The target is Immunity protein 27 of a bacterial polymorphic toxin system.

Target sequence: MNSNMIDHSEVEIAGRWIEADGKIRPDEACHRIEQLTEKHLTQIVNSPIGGDWEILYRDPSDGRYWEKTYPQGEMQGGGPPCLRAIDIAEARSKYDVAGS

Starting minibinder sequence: SIEEKAEKSKEKTIEAAEKYLSEEDAEEFIKNFEEVADMFDPDGQILVAMFFERGLLKSVANGEKPDSEEYKEKMLRILKNQ

Structure prediction before any mutation:
Amino acid sequence: MNSNMIDHSEVEIAGRWIEADGKIRPDEACHRIEQLTEKHLTQIVNSPIGGDWEILYRDPSDGRYWEKTYPQGEMQGGGPPCLRAIDIAEARSKYDVAGS
Amino acid sequence: SIEEKAEKSKEKTIEAAEKYLSEEDAEEFIKNFEEVADMFDPDGQILVAMFFERGLLKSVANGEKPDSEEYKEKMLRILKNQ
Repeated sequence: MNSNMIDHSEVEIAGRWIEADGKIRPDEACHRIEQLTEKHLTQIVNSPIGGDWEILYRDPSDGRYWEKTYPQGEMQGGGPPCLRAIDIAEARSKYDVAGS
Repeated sequence: SIEEKAEKSKEKTIEAAEKYLSEEDAEEFIKNFEEVADMFDPDGQILVAMFFERGLLKSVANGEKPDSEEYKEKMLRILKNQ
């Protein structure tokens, strides 16, 4: 699978931190999320409340909306990222998308 | 290499602390940052650096001192809960 693409059946990519050889490292899902948000997904807007810790993206290949959050960081950020598909109603409500 | 990317990310975070904070506050921030970063391998150090840098810049934009001890405590709680 091309790590720069998301399959239409995927709705969530959740990162975890794992312990290996006495060190902590991000797992492969963390790396994939960063690659997708850097090279594939189009950044739309940050959440008015969450700022840099809640960011809305759009997949240009199929038009789906995705939010990048940090579920274990609560409202203050930090920890492994999570990328979750959301519908247009949720995107409009949470992210104040223009024309909503 | 990933090691080079990690070093650049850490340097960026340290330089931001030195740029925006007093000498005393920068020393505190860098100490807490390095303590957490040292727990991670190079891939993880990039993420720790991003977390600390974003918190720093947000605090500076709000005219506030960054609470780097709290950043460290939050990262440790996340690790405990994994």

All structures and outcomes here are computed rather than measured, and reflect how a model rates the interface.

What does F51Y/L79I do to the starting design? Binder residue F51 lies in helix 3 and L79 in helix 4. Neither has contacts to report, because the model cannot place the starting binder reliably.

Result: The candidate scores far above the start and becomes the reference, the design on which further substitutions are made. Y51 rests against target W53, G77 and G78, and I79 against target W17 and I24. Each helix now meets a tryptophan, which may settle the binder, but the credit cannot be divided between the substitutions.

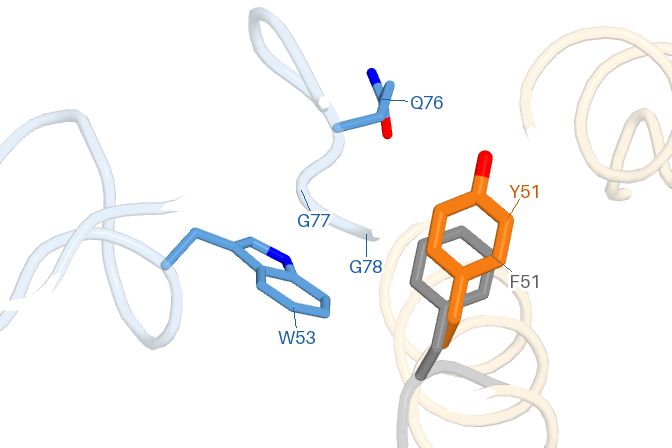
F51Y near target W53, Q76, G77 and G78, with the old side chain gray, the new one orange and target residues blue. These views use one predicted model apiece and draw its polar contacts as dashes; some don't hold up in repeat predictions, and the text doesn't count them.

How does K74N fare in helix 4, where the lysine only grazes target E74 and Q76?

Result: It is predicted to be beneficial and is kept. N74 itself just brushes Q76, but binder R77 gains contact with target E74 and a hydrogen bond to the Q72 backbone, while binder Y51 reaches Q76. The shorter side chain may let its neighbours approach.

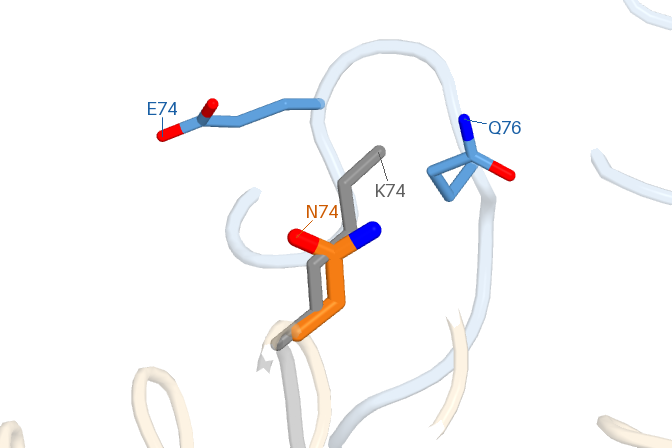
K74N beside target E74 and Q76.

What follows from D38Y/R54K? In helix 2, D38 hydrogen bonds through its backbone to target K23. In helix 3, R54 lies against target D52 and W53 and hydrogen bonds to the D52 backbone.

Result: The modelled interaction gets weaker, so the reference stands. Y38 keeps the backbone bond, whereas K54 touches only W53, and the contacts of binder M50 and Y51 change. Losing D52 is a plausible cause, though a cost from Y38 cannot be excluded.

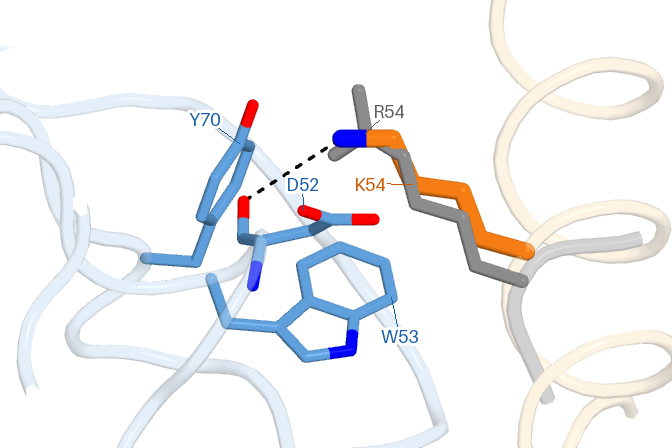
R54K with target D52, W53 and Y70.

What about D43Y/I79V? D43 in helix 3 touches target P26 and H31, and I79 in helix 4 touches target W17 and I24.

Result: This pair comes out far behind in the prediction and is dropped. Y43 reaches target W17, P26, E34 and P81, hydrogen bonding to E34, and V79 keeps both partners. However, binder L47 leaves target P26, and R54 loses its bond to target D52. The bulky tyrosine may displace helix 3, or the smaller valine may fill its space less well.

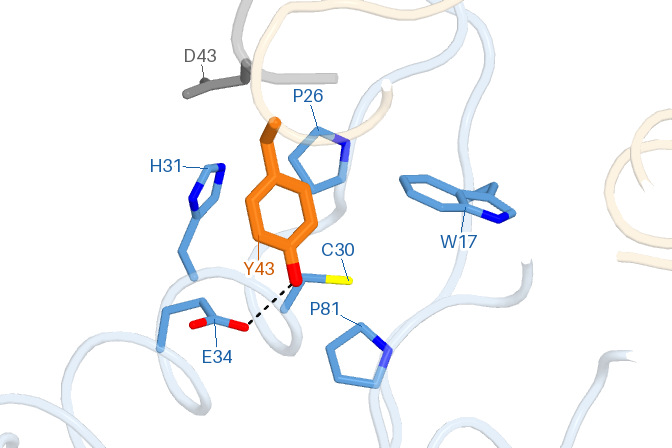
D43Y among target W17, P26, H31, E34 and P81.

And if the same aspartate, lying against target P26 and H31, is shortened by D43A alone?

Result: The substitution is predicted to be neutral, and the reference retains D43. A43 touches P26 but not H31, suggesting that the carboxylate contributes little in this design.

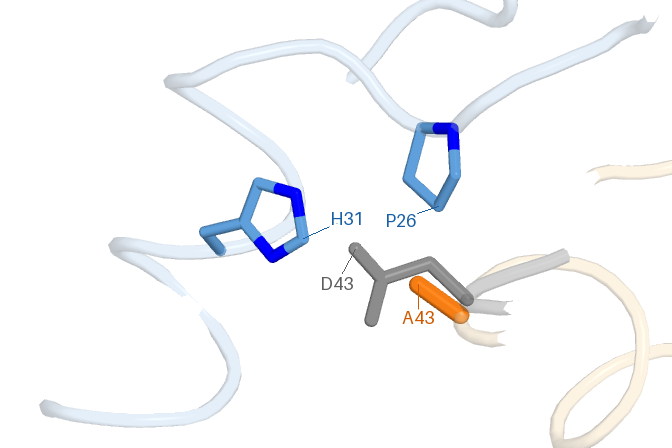
D43A next to target P26 and H31.

What is the effect of D41M, in the loop before helix 3? D41 leans on target R25 and shares a backbone-to-backbone hydrogen bond with target I24.

Result: The modelled interaction gets stronger, and M41 joins the reference. It preserves the backbone bond and lies along both K23 and R25 of the target, whose long hydrocarbon stems probably suit methionine. Binder D43 also gains a salt bridge to R25, which may contribute.

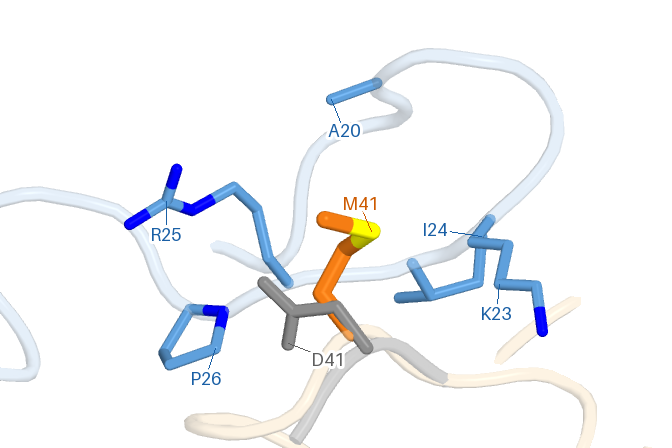
D41M with target A20, K23, I24, R25 and P26.

How does the binder respond to D38W/F40V? D38 makes its backbone bond to target K23, and the loop residue F40 sits against target W17 and I24.

Result: The candidate scores far below the reference and is discarded. The model no longer finds a dependable placement, so there are no new contacts to read. Valine may be too small to replace the ring, though the added tryptophan could also interfere.

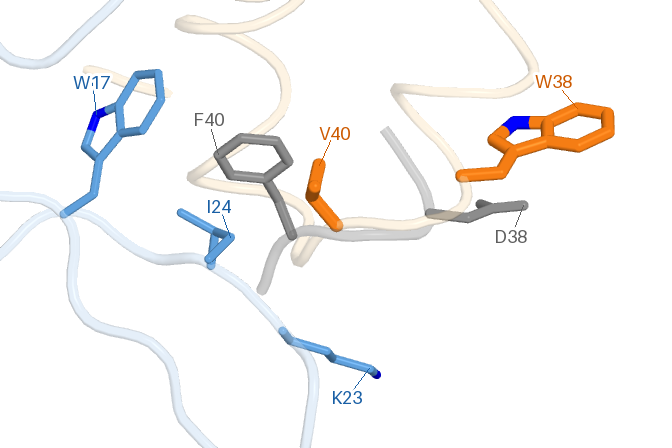
D38W/F40V with target W17, K23 and I24.

What happens with I78T in helix 4, where isoleucine contacts target W17, Q72 and G79?

Result: It is predicted to be deleterious, and I78 stays. Threonine still meets W17 and hydrogen bonds to the backbones of target E74 and G78, but leaves Q72 and G79, while binder R77 loses its bond to Q72. The new polar contacts apparently do not repay the loss of isoleucine's nonpolar fit.

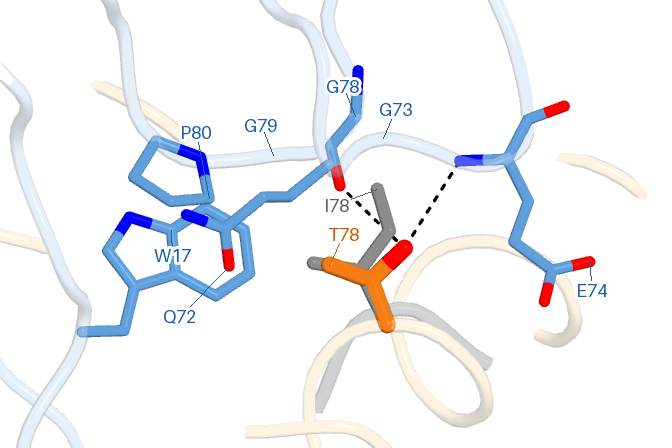
I78T among target W17, Q72, E74, G78 and G79.

Where does F40L land, exchanging the loop's aromatic ring against target W17 and I24 for a branched aliphatic group?

Result: It comes out far behind in the prediction and is not kept. L40 touches I24 but not W17, the binder shifts, and its D43 no longer packs against target R25. This single substitution suggests that phenylalanine's reach to W17 helps position the whole binder.

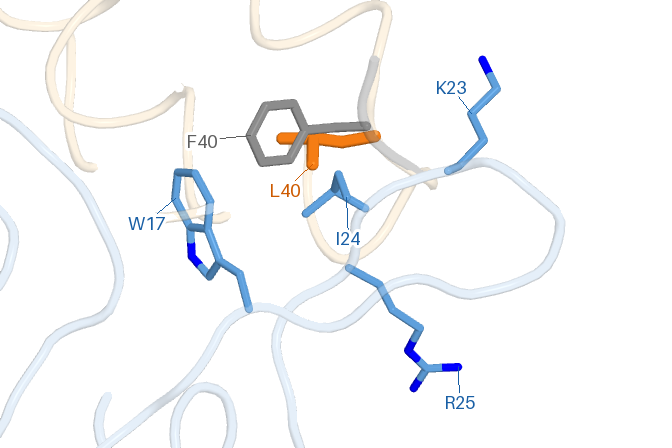
F40L near target W17, K23, I24 and R25.

What comes of G55N, at a helix 3 glycine with no consistent target contact?

Result: The substitution is predicted to be helpful and is carried forward. N55 lies against target Q76 and hydrogen bonds to its backbone. Binder Y51 and E70 also close around Q76, although M75 loses touch with target G78. The added amide probably helps secure this target loop.

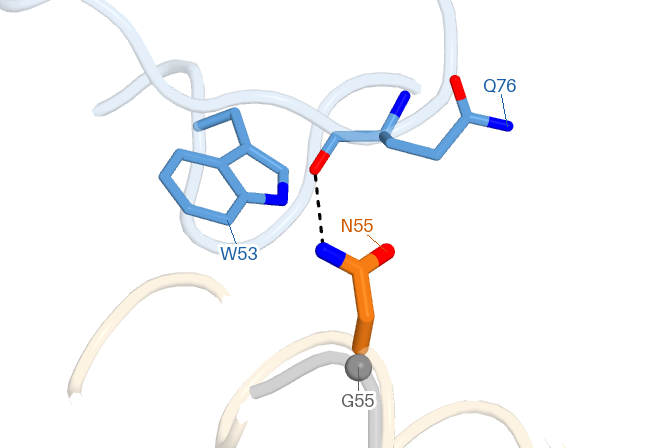
G55N beside target W53 and Q76.

How does I78R compare, putting a long, charged side chain where helix 4 meets target W17, Q72 and G79?

Result: The modelled interaction gets much weaker, so isoleucine remains. R78 keeps those partners, adds target G78, and hydrogen bonds to Q72 and the P71 backbone. Yet binder R77 loses its bond to Q72 and its packing with E74, and binder E70 no longer packs against Q76. As with threonine, a polar group here seems to disturb its neighbours.

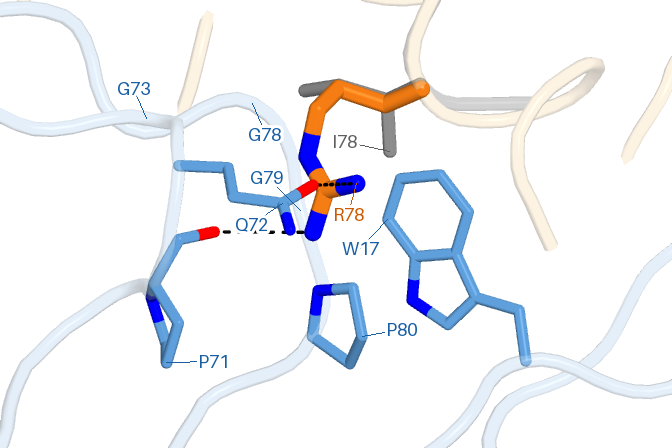
I78R among target W17, P71, Q72, G78 and G79.

What does N55D change? The helix 3 asparagine currently touches target Q76 and hydrogen bonds to its backbone.

Result: The candidate scores about level with the reference, which keeps N55. D55 has no lasting target contact, binder Y51 trades target Q76 and G77 for W17 and Y70, and binder L47 reaches target E34. These gains may compensate, so the asparagine's bond does not appear essential.

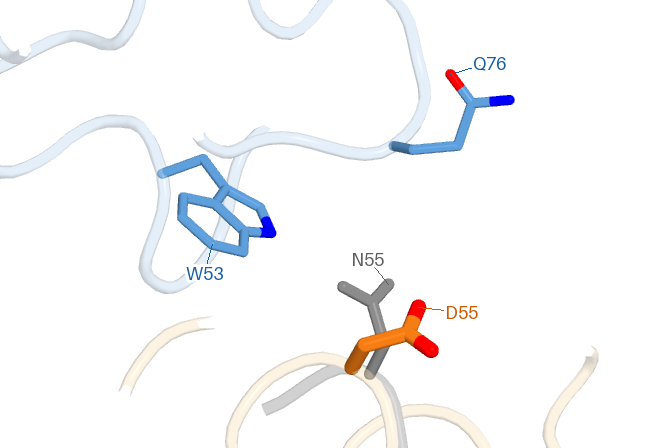
N55D with target W53 and Q76.

What is predicted for R54Y in helix 3, where arginine lies against target D52 and W53 and bonds to the D52 backbone?

Result: It is predicted to be strongly harmful and is left out. Y54 retains only W53, just as lysine did. With no second substitution involved, this points more clearly to the value of arginine's long reach and hydrogen-donating tip at D52.

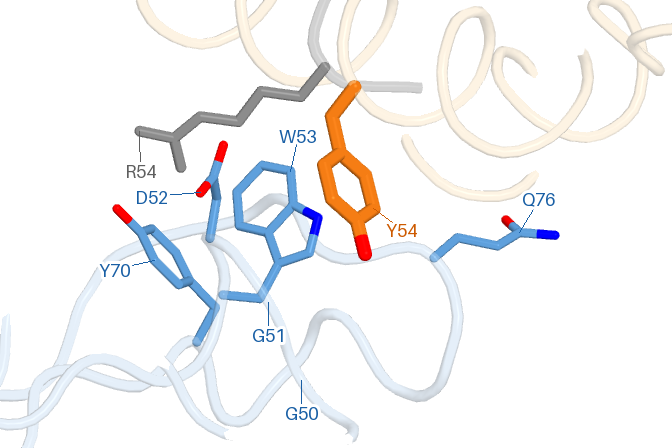
R54Y near target D52, W53, Y70 and Q76.

How does Y51H turn out, placing a smaller ring where helix 3 contacts target W53, Q76, G77 and G78?

Result: Histidine scores below tyrosine, which is retained. H51 hydrogen bonds to target W53 and the G78 backbone and touches Y70, G77 and G78. Neither it nor binder M50 now packs against W53, although N55 does. A larger, less polar ring probably covers this surface better.

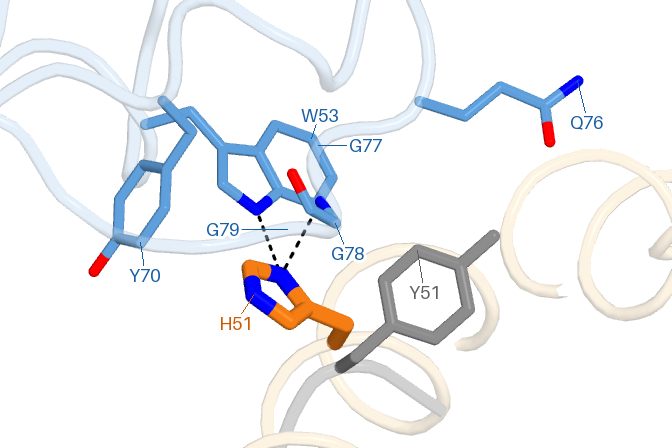
Y51H among target W53, Y70, Q76, G77 and G78.

What if R77E reverses a charge in helix 4? R77 rests on target E74, forms a salt bridge with it, and hydrogen bonds to the target Q72 backbone.

Result: The reversal is predicted to be harmless but brings no gain, so R77 stays. E77 makes no persistent contact, and binder M50 picks up target Y70. The contacts do not readily explain this tolerance, which cautions against attributing earlier outcomes to R77 alone.

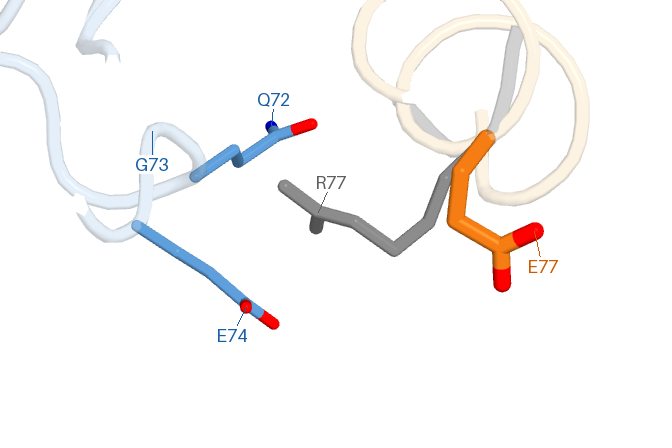
R77E beside target Q72, G73 and E74.

What difference does F40Y make, adding a hydroxyl to the loop ring that meets target W17 and I24?

Result: Tyrosine comes out behind in the prediction, and F40 is retained. Y40 keeps both partners, while binder N55 loses packing with target Q76 and M50 gains target Y70. The cause is unclear, but the hydroxyl may be poorly accommodated on this nonpolar patch.

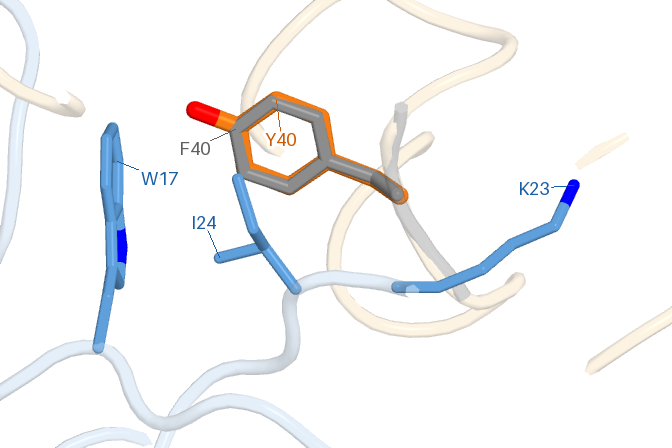
F40Y with target W17, K23 and I24.

How does F40L/E70W fare? F40 lies on target W17 and I24, while E70 in helix 4 touches and hydrogen bonds to target Q76.

Result: The pair is predicted to be highly deleterious and is set aside, with no reliable placement of the binder. F40L was already very costly alone and could account for much of this. The separate effect of E70W is unknown.

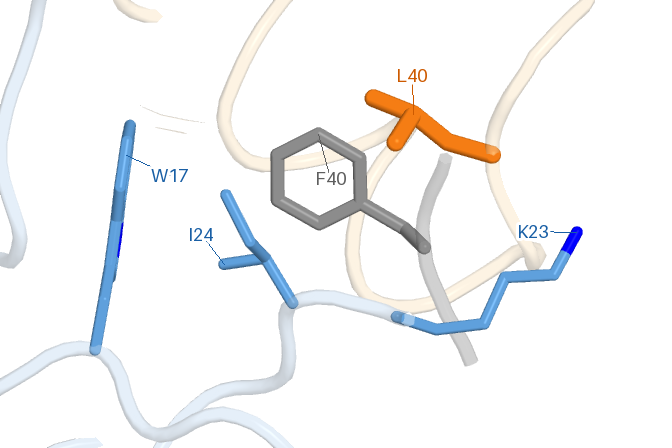
F40L shown with target W17, K23 and I24.

What does G44M do in helix 3, where glycine makes only glancing contact with target P26?

Result: It scores far below the reference, which is unchanged. The model cannot settle on a bound arrangement. A likely explanation is that the helix passes too close to the target here to leave room for methionine.

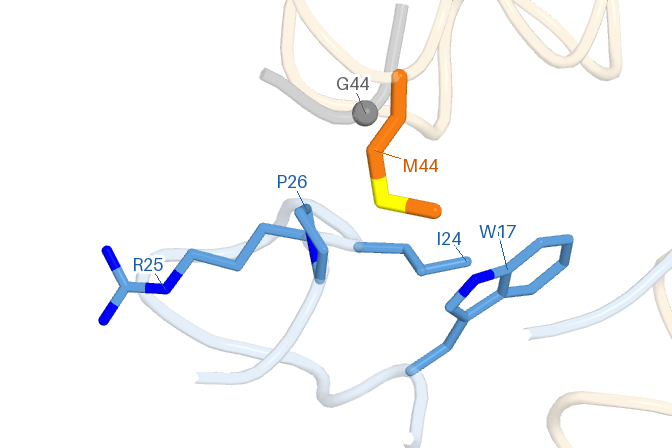
G44M near target W17, I24, R25 and P26.

The best design overall carries D41M/F51Y/G55N/K74N/L79I. It comes out far ahead of the start in the prediction and has a confidently modelled interface.

Final sequence: SIEEKAEKSKEKTIEAAEKYLSEEDAEEFIKNFEEVADMFMPDGQILVAMYFERNLLKSVANGEKPDSEEYKENMLRIIKNQ

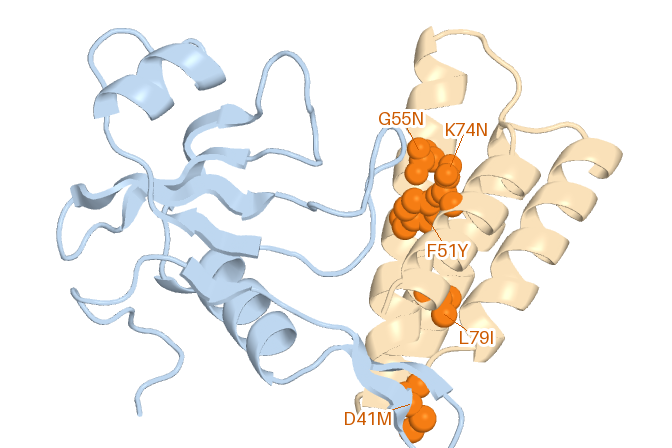
The final complex, with the target pale blue, the binder pale orange and side chains that differ from the start as orange spheres.

The predictions favor a binder that covers two tryptophan patches on this target. At target W17 and I24, they favor phenylalanine at binder position 40, supported by nonpolar I78 and I79. At target W53, they favor tyrosine at position 51, lying across the nearby glycines, and arginine at position 54, reaching the D52 backbone. Y51 and I79 arrived together, so their shares of that gain remain unresolved.

Around these patches, the predictions favor backbone pairing with target I24, methionine at binder position 41 along target K23 and R25, and asparagines at positions 55 and 74 near target Q76. Aspartate does about as well at 55, as does glutamate at 77. Position 43 tolerates alanine, at least before its salt bridge forms.

They disfavor leucine or tyrosine at binder position 40, bulk at 44, histidine at 51, losing the arginine at 54, and polar or charged residues at 78. At positions 51 and 78 in particular, keeping a well-fitting, largely nonpolar side chain is predicted to serve binding better than adding hydrogen bonds.